User: I have a nanobody designed against a bacterial ArsR family transcriptional regulator.

Target: MARPRREADAEPIDLLLHALGDPTRRRMIERLGQRPHAVSALADLAGITLTAVGQHIRVLEEAGLVTSSKLGRVRSCQLDHGGLKIVEQWLSARRSAWDRRLDALGSVLSGQ

Starting nanobody: QVQLVESGGGLVQAGDSLRLSCAASGRTFSDYPIGWFRQALGKEREFVAVITLSGRYAYYTDSVKGRFTISRDNAKNTVYLQMNSLKPEDTAVYYCARSKTKGINGIFLEEGYAYWGQGTQVTVSS

Structure prediction before any mutation:
């Protein structure tokens, strides 16, 4: 059984899949899809401590799935579509990889 | 205000190793991805490697995978690029840079970076 390759084989999708692999983080994403929330409100909605939600937010920020900012004394969190777009593009590429190879061959054959 | 200073460049033979350092001022260094770019004479600056804010993930351009390793020590506000099995085509000025954002969107492109060091020359002779 081959040993997993180290960071040299890492792809951006790995970070996104890790970030989305947690049920609590997925619930947070769902709520942020409706509107921005204060970090304290996310903690309440998820039924976890402020420290725990902060750790989840850091994972989501690193993946490019949320951003946070301070408005006065309140830290607010909102979706960042950049990370979601990476996941969408990755899935699209996998579903049509065969069709794309056939399309590329067809373009070469028809254009020359 | 953020300042980045590269060091560790030099002249080496093909097959040798070098370690570059990128030292930064300020606490915001640890909150952002840090990338290495390089520019060979007469060419555009190109992405080499990047490490995420946590240090848990690193990404590399294909030509350096398996030879280069990026790491960070947030206590020292320093990012390292360990370059092994150097080749003449690795000859360039190497720049470190801090990302504009905390996430992975745009970290492979020069435009995704806000603050740049002055560069350090790496020359690999055959």
């Amino acid at each position: 059984m081959a040993r997993p390759r180290r960071e040299a084989d890492a792809e951006p999708i790995d970070l996104l899949l890790h970030a989305l692999g947690d049920p609590t983080r997925r619930r947070m994403i769902e709520r942020l899809g409706q509107r921005p929330h204060a970090v304290s409100a996310l903690a309440d909605l998820a039924g976890i401590t402020l420290t725990a939600v902060g750790q989840h937010i850091r994972v989501l920020e690193e993946a490019g799935l949320v951003t946070s900012s301070k408005l006065g004394r309140v830290r607010s969190c909102q979706l960042d579509h950049g990370g979601l777009k990476i996941v969408e593009q990755w899935l699209s590429a996998r579903r049509s990889a065969w069709d794309r190879r056939l399309d590329a061959l067809g373009s070469v054959l028809s254009g020359q | 205000q953020v300042q980045l200073v590269e060091s560790g460049g030099g002249l080496v033979q093909a097959g040798d190793s070098l370690r570059l350092s990128c030292a930064a001022s300020g606490r915001t260094f640890s909150d952002y991805p840090i990338g290495w770019f390089r520019q060979a004479l007469g060419k555009e600056r190109e992405f080499v490697a990047v490490i995420t804010l946590s240090g848990r993930y690193a990404y590399y351009t294909d030509s350096v995978k398996g030879r280069f390793t990026i790491s960070r020590d947030n206590a020292k506000n320093t990012v390292y690029l360990q370059m092994n099995s150097l080749k003449p085509e690795d000859t360039a000025v190497y720049y470190c840079a801090r990302s504009k954002t905390k996430g992975i969107n745009g970290i492979f492109l020069e435009e995704g970076y806000a603050y740049w060091g002055q560069g350090t020359q790496v020359t690999v002779s055959s």

How does it sit?

Model: Mainly on its CDR2 and CDR3 loops. With each chain numbered sequentially, binder Thr52 and Ser54 hydrogen-bond to target Glu62, and binder Leu53 lies against target Arg58 and Glu62. Binder Tyr57 meets target Leu15, while binder Tyr59 covers target Ala10, Glu11 and Pro12. In CDR3, Ile104 reaches a hydrophobic patch around target Leu15, Asn105 touches target Gly82, and Phe108 rests on target Pro12.

All structures here, and all verdicts on whether a swap strengthens or weakens binding, are computed rather than measured. Each trial is compared with the template, the best design up to that point.

User: The first trial is Y59M/I104P. Besides Tyr59's contacts, it affects those of Ile104: target Pro12, Leu15, Leu16 and Ile86, plus a backbone hydrogen bond with Glu62. What happens?

Model: It is predicted to be helpful and becomes the template. The pose shifts: Met59 keeps the tyrosine's partners and adds target Leu15, while Pro104, lacking a backbone NH, gives up the hydrogen bond and sits on target Pro12 and Ala63. Binder Ala58 gains a backbone hydrogen bond with target Ala10. Flexible methionine and compact proline may let CDR2 settle closer.

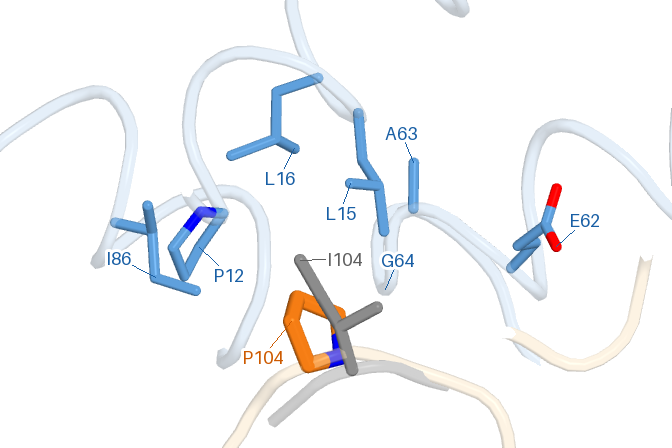
I104P near target Pro12, Leu15 and Ala63, with the old side chain gray, the new one orange and target residues blue. Only one of the repeated predictions is pictured each time, with dashes for its possible hydrogen bonds; the text counts only contacts that most of the models share.

User: What about D31E/Y57G? Asp31 forms a salt bridge with target Arg58, and Tyr57 now lies along target Glu7, Ala10, Asp14 and Leu15.

Model: That scores far below the template, with no reliable pose. Glycine removes a broad packing surface, a plausible cause, though the longer acid could also misplace the salt bridge.

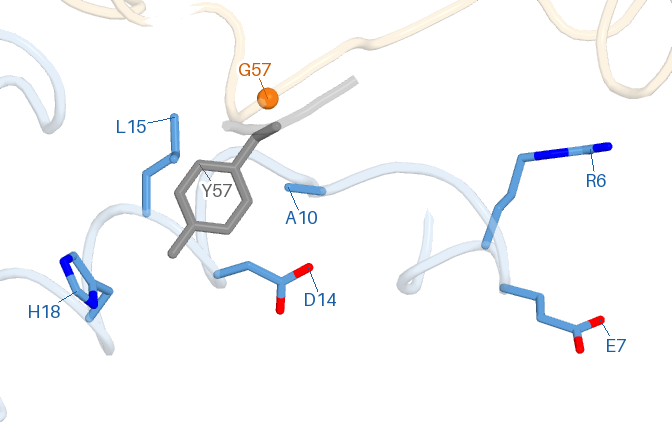
Y57G with target Glu7, Ala10, Asp14 and Leu15.

User: And L53H/G103L? Leu53 contacts target Arg58 and Glu62; Gly103 grazes target Glu61, Glu62 and Gly64.

Model: The pair is predicted to be very harmful, and the binder cannot be placed with confidence. Leucine may not fit where glycine passes so near the target, or polar histidine may pack poorly.

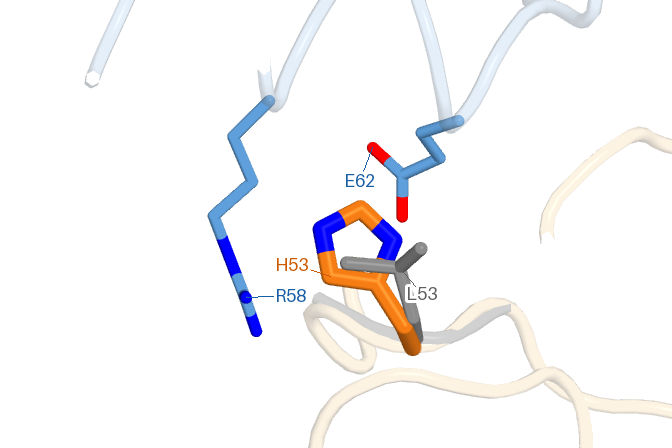
L53H beside target Arg58 and Glu62.

User: In S30T/S54G, Ser30 only brushes target Arg58, and Ser54 hydrogen-bonds to target Glu62 through backbone and side chain. How does it fare?

Model: It scores below the template. Thr30 remains marginal, and Gly54 hardly reaches Glu62. Losing hydrogen bonds to that carboxylate probably contributes.

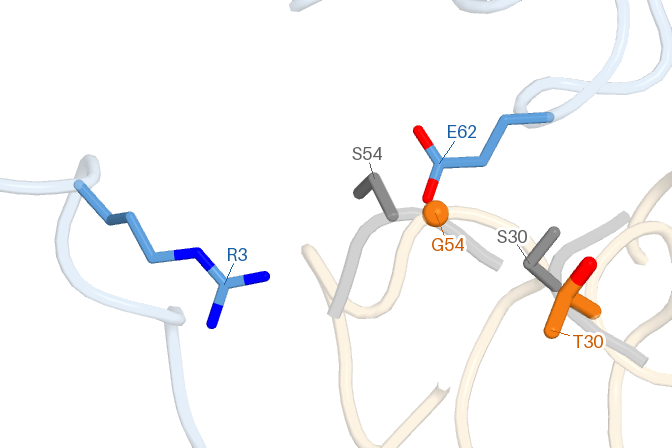
S54G and S30T with target Arg3 and Glu62.

User: S54T/A58I changes that serine again, along with Ala58, whose backbone bonds to target Asp9 and Ala10. The result?

Model: This is predicted to be harmful. Thr54 preserves the bonds to Glu62, but Ile58 has no lasting contact, and the pose shifts, bringing binder Arg56 onto target Leu15 and His18. The bulkier isoleucine may disrupt the backbone pairing.

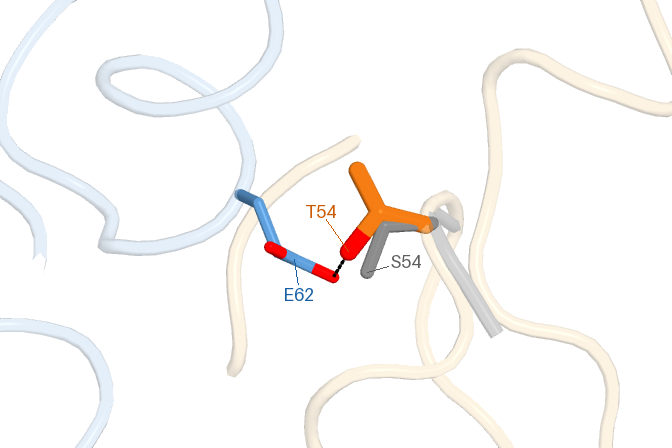
S54T next to target Glu62.

User: Next is L53V/Y57N, altering the leucine on target Arg58 and Glu62 and the tyrosine on target Ala10 and Leu15.

Model: It scores far below the template and yields no trustworthy pose. Both side chains shrink, so CDR2 presumably loses packing at both sites.

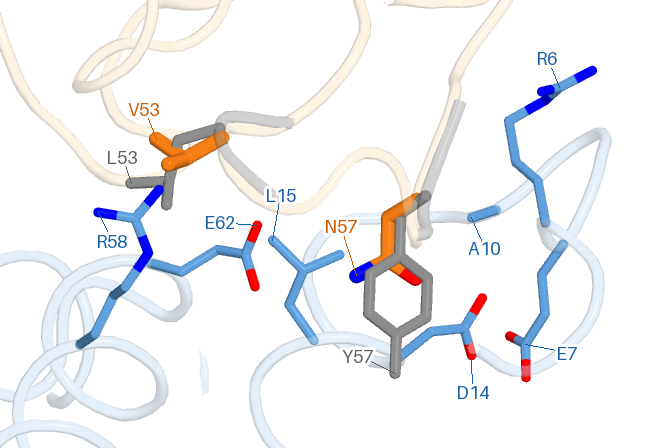
Y57N and L53V with target Ala10, Leu15, Arg58 and Glu62.

User: How about M59V/G103T? Met59 spans target Ala10, Glu11, Pro12 and Leu15, and Gly103 skirts target Glu62.

Model: The swaps are predicted to be very harmful, leaving the pose uncertain. Valine lacks methionine's reach, and branched threonine could strain a turn that suits glycine; either might suffice.

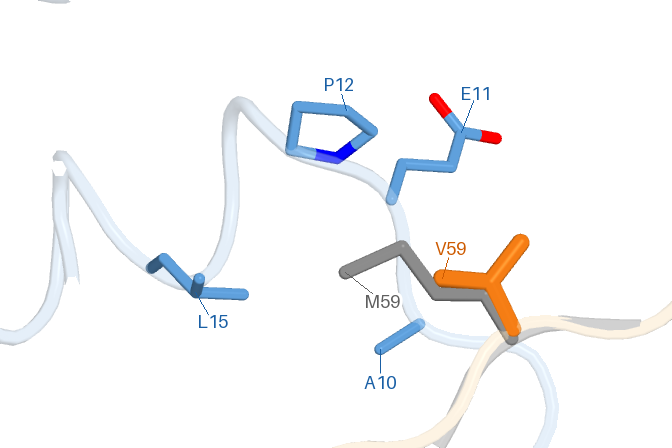
M59V against target Ala10, Glu11, Pro12 and Leu15.

User: D31R/T52I replaces the aspartate paired with target Arg58 and the threonine that touches target Leu15 and hydrogen-bonds to Glu62. What is expected?

Model: A score far below the template's, without a dependable pose. Arg31 would face another positive charge, and Ile52 has no hydroxyl to offer Glu62, so both look mismatched.

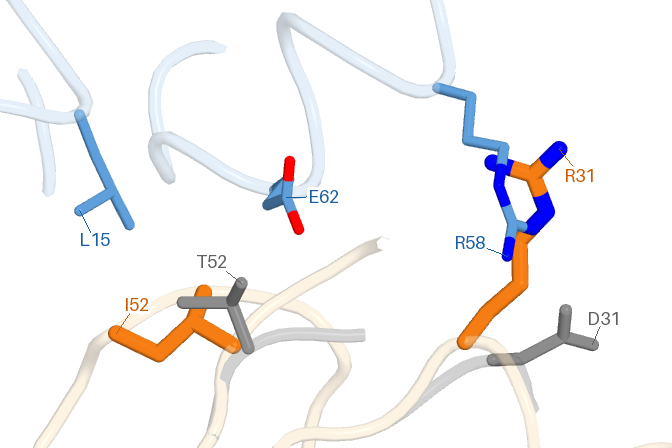
T52I and D31R with target Leu15, Arg58 and Glu62.

User: Then comes S54Y/Y57V/K102G. Ser54 bonds to target Glu62, Tyr57 covers target Ala10 and Leu15, and Lys102 forms a salt bridge with target Glu61.

Model: Together they are predicted to be very harmful, and no convincing complex emerges. A small donor turns bulky, a ring disappears and a charge pair is lost, so the blame cannot be divided.

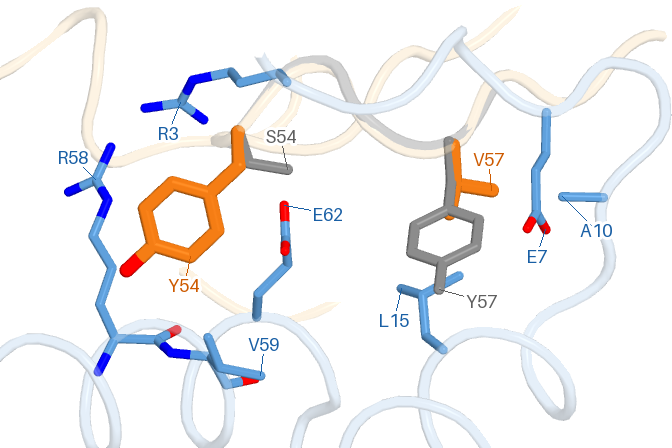
Y57V and S54Y with target Ala10, Leu15, Arg58 and Glu62.

User: Y57W/G103D enlarges both the ring on target Leu15 and the residue passing target Glu61 and Glu62. How does that compare?

Model: It falls far below the template, with no reliable placement. Aspartate would bring negative charge close to those glutamates, and tryptophan may be too wide for the tyrosine's site.

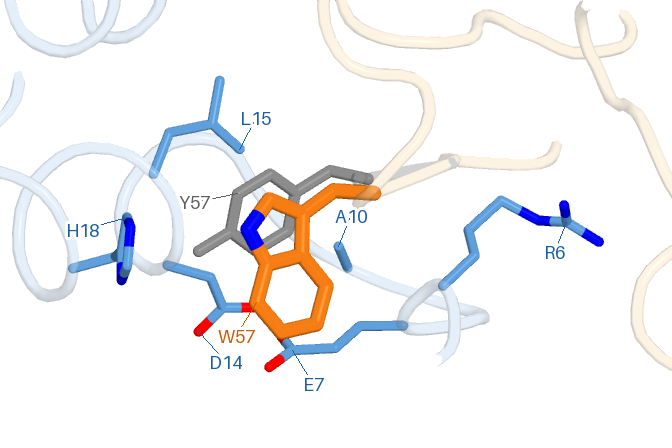
Y57W among target Glu7, Ala10, Asp14 and Leu15.

User: What of N105V/L109D? In the template, neither Asn105 nor Leu109 touches the target consistently.

Model: It scores above the template and replaces it. Val105 rests on target Gly82, where a small nonpolar group can pack without needing hydrogen-bond partners. Asp109 stays clear of the target, so any contribution it makes is probably indirect.

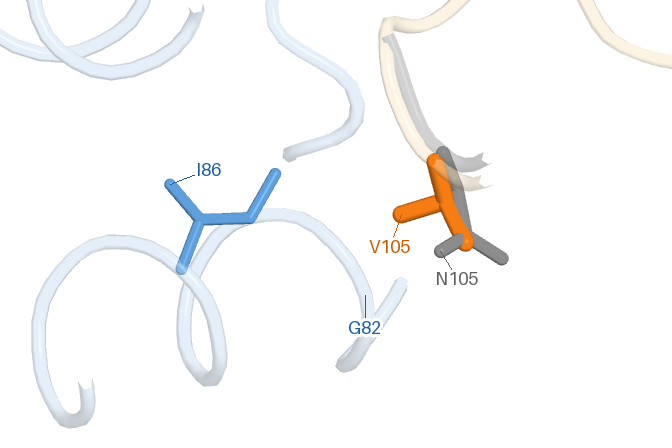
N105V near target Gly82 and Ile86.

User: Now S30T/K102R. Ser30 currently makes a backbone hydrogen bond to target Arg58, and Lys102 pairs with target Glu61.

Model: These conservative swaps are predicted to be harmful. Arg102 maintains the salt bridge, but Thr30 merely skims Arg58. The lost hydrogen bond may matter, although S30T is never tested alone.

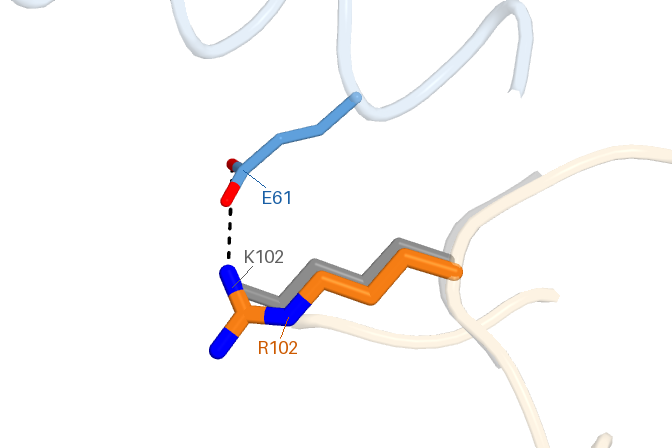
K102R facing target Glu61.

User: M59Y/P104I/V105N restores starting residues. Met59 lies on target Ala10 through Pro12, Pro104 on target Pro12, Leu15, Ala63 and Ile86, and Val105 on target Gly82. What follows?

Model: It scores far below the template. The restored residues regain their original contacts, but binder Ser30 and Leu53 lose backbone hydrogen bonds, and binder Thr52 leaves target Leu15. The methionine, proline and valine seem to help, as a group, by seating their neighbors. Asp109 is still present, so it cannot sustain the gain alone.

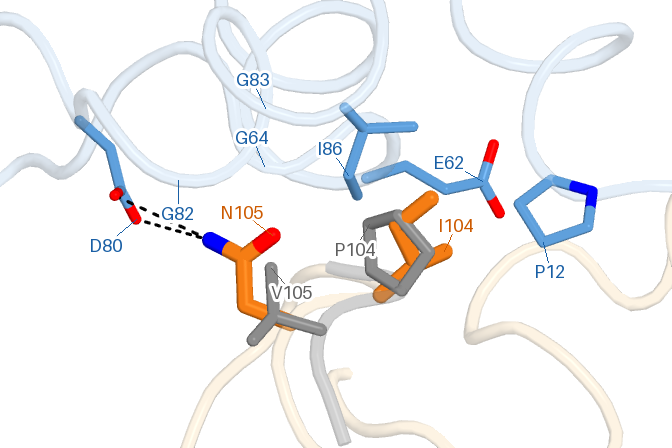
P104I and V105N with target Pro12, Glu62, Gly82 and Ile86.

User: And L53F/S99R/F108Y? Leu53 lies on target Arg58 and Glu62, Ser99 has no regular partner, and Phe108 touches target Pro12.

Model: This is predicted to be helpful and is carried forward as the template. Phe53 extends to target Glu61, Tyr108 stays on Pro12, and Arg99 makes no steady contact. Binder Arg56 picks up target His18 and binder Val105 adds target Ile86, though some contacts go, including Ser30's hydrogen bond. The phenyl ring may better cover the aliphatic stems of the charged target residues, but its share is not isolated.

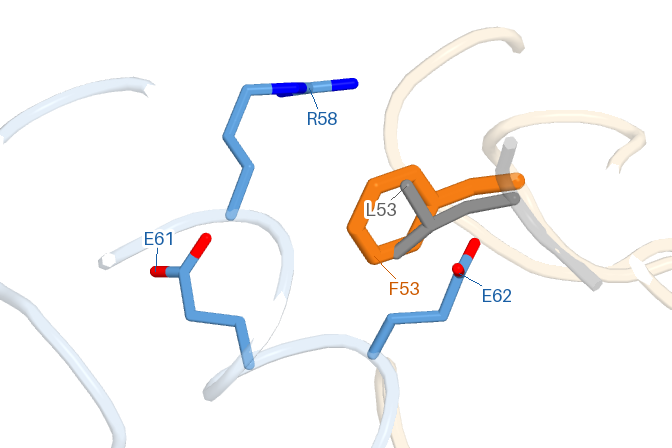
L53F against target Arg58, Glu61 and Glu62.

User: In Y57R/M59W, both old residues touch target Ala10 and Leu15, and Met59 also meets target Glu11 and Pro12. How does it do?

Model: It scores far below the template. In a shifted pose, Arg57 forms a salt bridge with target Asp14, and Trp59 hydrogen-bonds to the target Glu11 backbone. Both keep Leu15 but leave Ala10, and binder Ala58 and Lys65 lose their hold on that target loop. The new polar bonds apparently cannot make up for this.

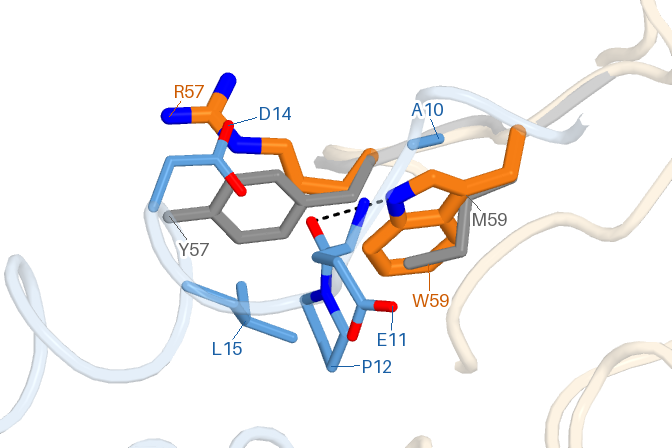
M59W and Y57R with target Ala10, Glu11, Asp14 and Leu15.

User: F53L/Y57L puts leucine in place of the rings on target Arg58, Glu61 and Glu62 and on target Ala10 and Leu15.

Model: That is predicted to be very harmful. Leu53 no longer reaches Glu61, Leu57 trades Ala10 for target Asp14, and binder Ala58 again loses its backbone bond. Since earlier templates accommodate Leu53, the missing tyrosine is the likelier cause.

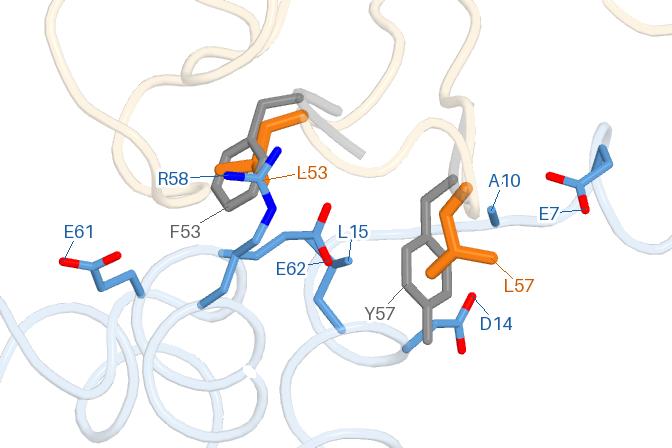
Y57L and F53L with target Ala10, Leu15, Glu61 and Glu62.

User: What about Y57F/P104L, changing the tyrosine on target Ala10 and Leu15 and the proline on target Pro12, Leu15, Ala63 and Ile86?

Model: It scores far below the template. Phe57 keeps its partners and adds target His18, which binder Arg56 loses; Leu104 exchanges Ile86 for target Leu16. These modest changes don't explain the drop, though proline's rigidity or tyrosine's hydroxyl could matter.

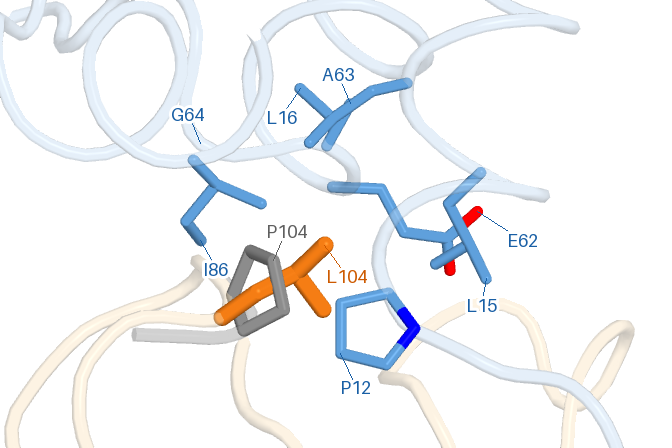
P104L near target Pro12, Leu15, Leu16 and Ile86.

User: S54D/Y108P replaces the serine bonded to target Glu62 and the ring on target Pro12. What is the prediction?

Model: It is predicted to be very harmful, with no credible pose. Aspartate would probably repel Glu62, while proline removes the ring and may distort CDR3.

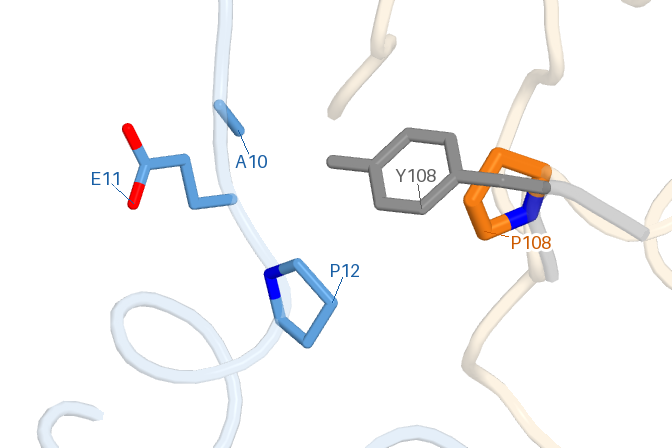
Y108P beside target Ala10, Glu11 and Pro12.

User: And F53V/S54T? Phe53 covers target Arg58, Glu61 and Glu62, and Ser54 hydrogen-bonds to that same Glu62.

Model: The pair scores far below the template. Thr54 keeps the hydrogen bonds, but Val53 retains only its backbone bond to Glu62, and binder Asp31 loses its salt bridge with Arg58. Valine seems too short to cover this surface.

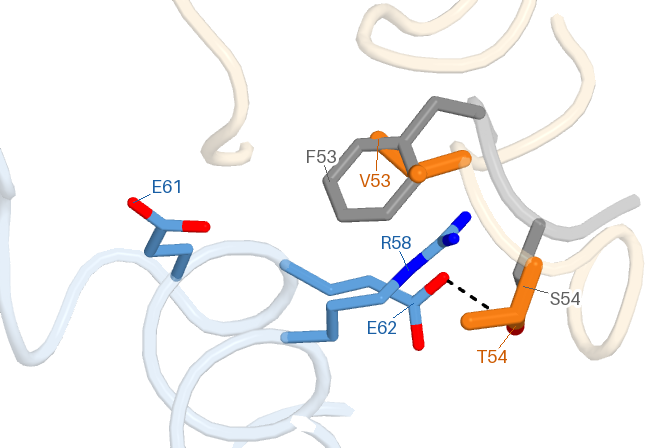
F53V and S54T with target Arg58, Glu61 and Glu62.

User: Which design comes out best, and what does this target want?

Model: The best carries L53F/Y59M/S99R/I104P/N105V/F108Y/L109D. It scores far above the start, with a confidently predicted interface.

Final nanobody: QVQLVESGGGLVQAGDSLRLSCAASGRTFSDYPIGWFRQALGKEREFVAVITFSGRYAMYTDSVKGRFTISRDNAKNTVYLQMNSLKPEDTAVYYCARRKTKGPVGIYDEEGYAYWGQGTQVTVSS

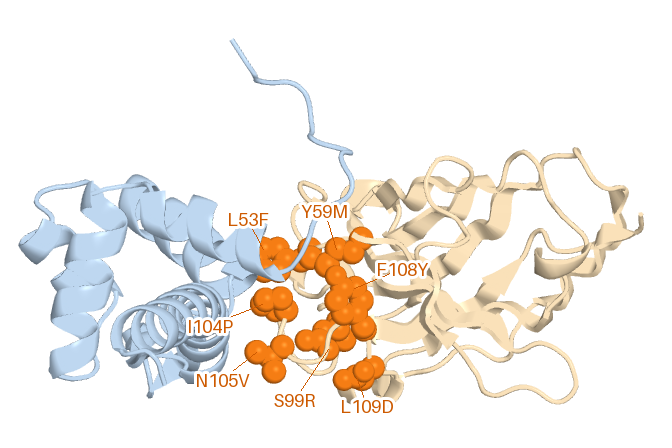
The final complex, with the target pale blue, the binder pale orange and side chains that differ from the start as orange spheres.

Around target Glu62, the predictions favor small hydroxyl residues at binder 52 and 54, with a broad hydrophobic side chain, phenylalanine, between them. Complementary charges flank this site: binder Asp31 for target Arg58, and binder Lys102 for target Glu61.

Along target Asp9 to Leu15, they favor binder Tyr57 and flexible Met59 for packing, small Ala58 for backbone pairing, and framework Lys65 for a salt bridge with Asp9. In CDR3, they favor glycine at 103, compact nonpolar Pro104 and Val105 toward target Ile86, and an aromatic ring at 108 on target Pro12.

They disfavor acids near target Glu61 and Glu62, positive charge facing target Arg58, a short side chain at binder 53, and replacing binder Tyr57 or Gly103. Because swaps always come in combination, each preference for a single position remains an inference.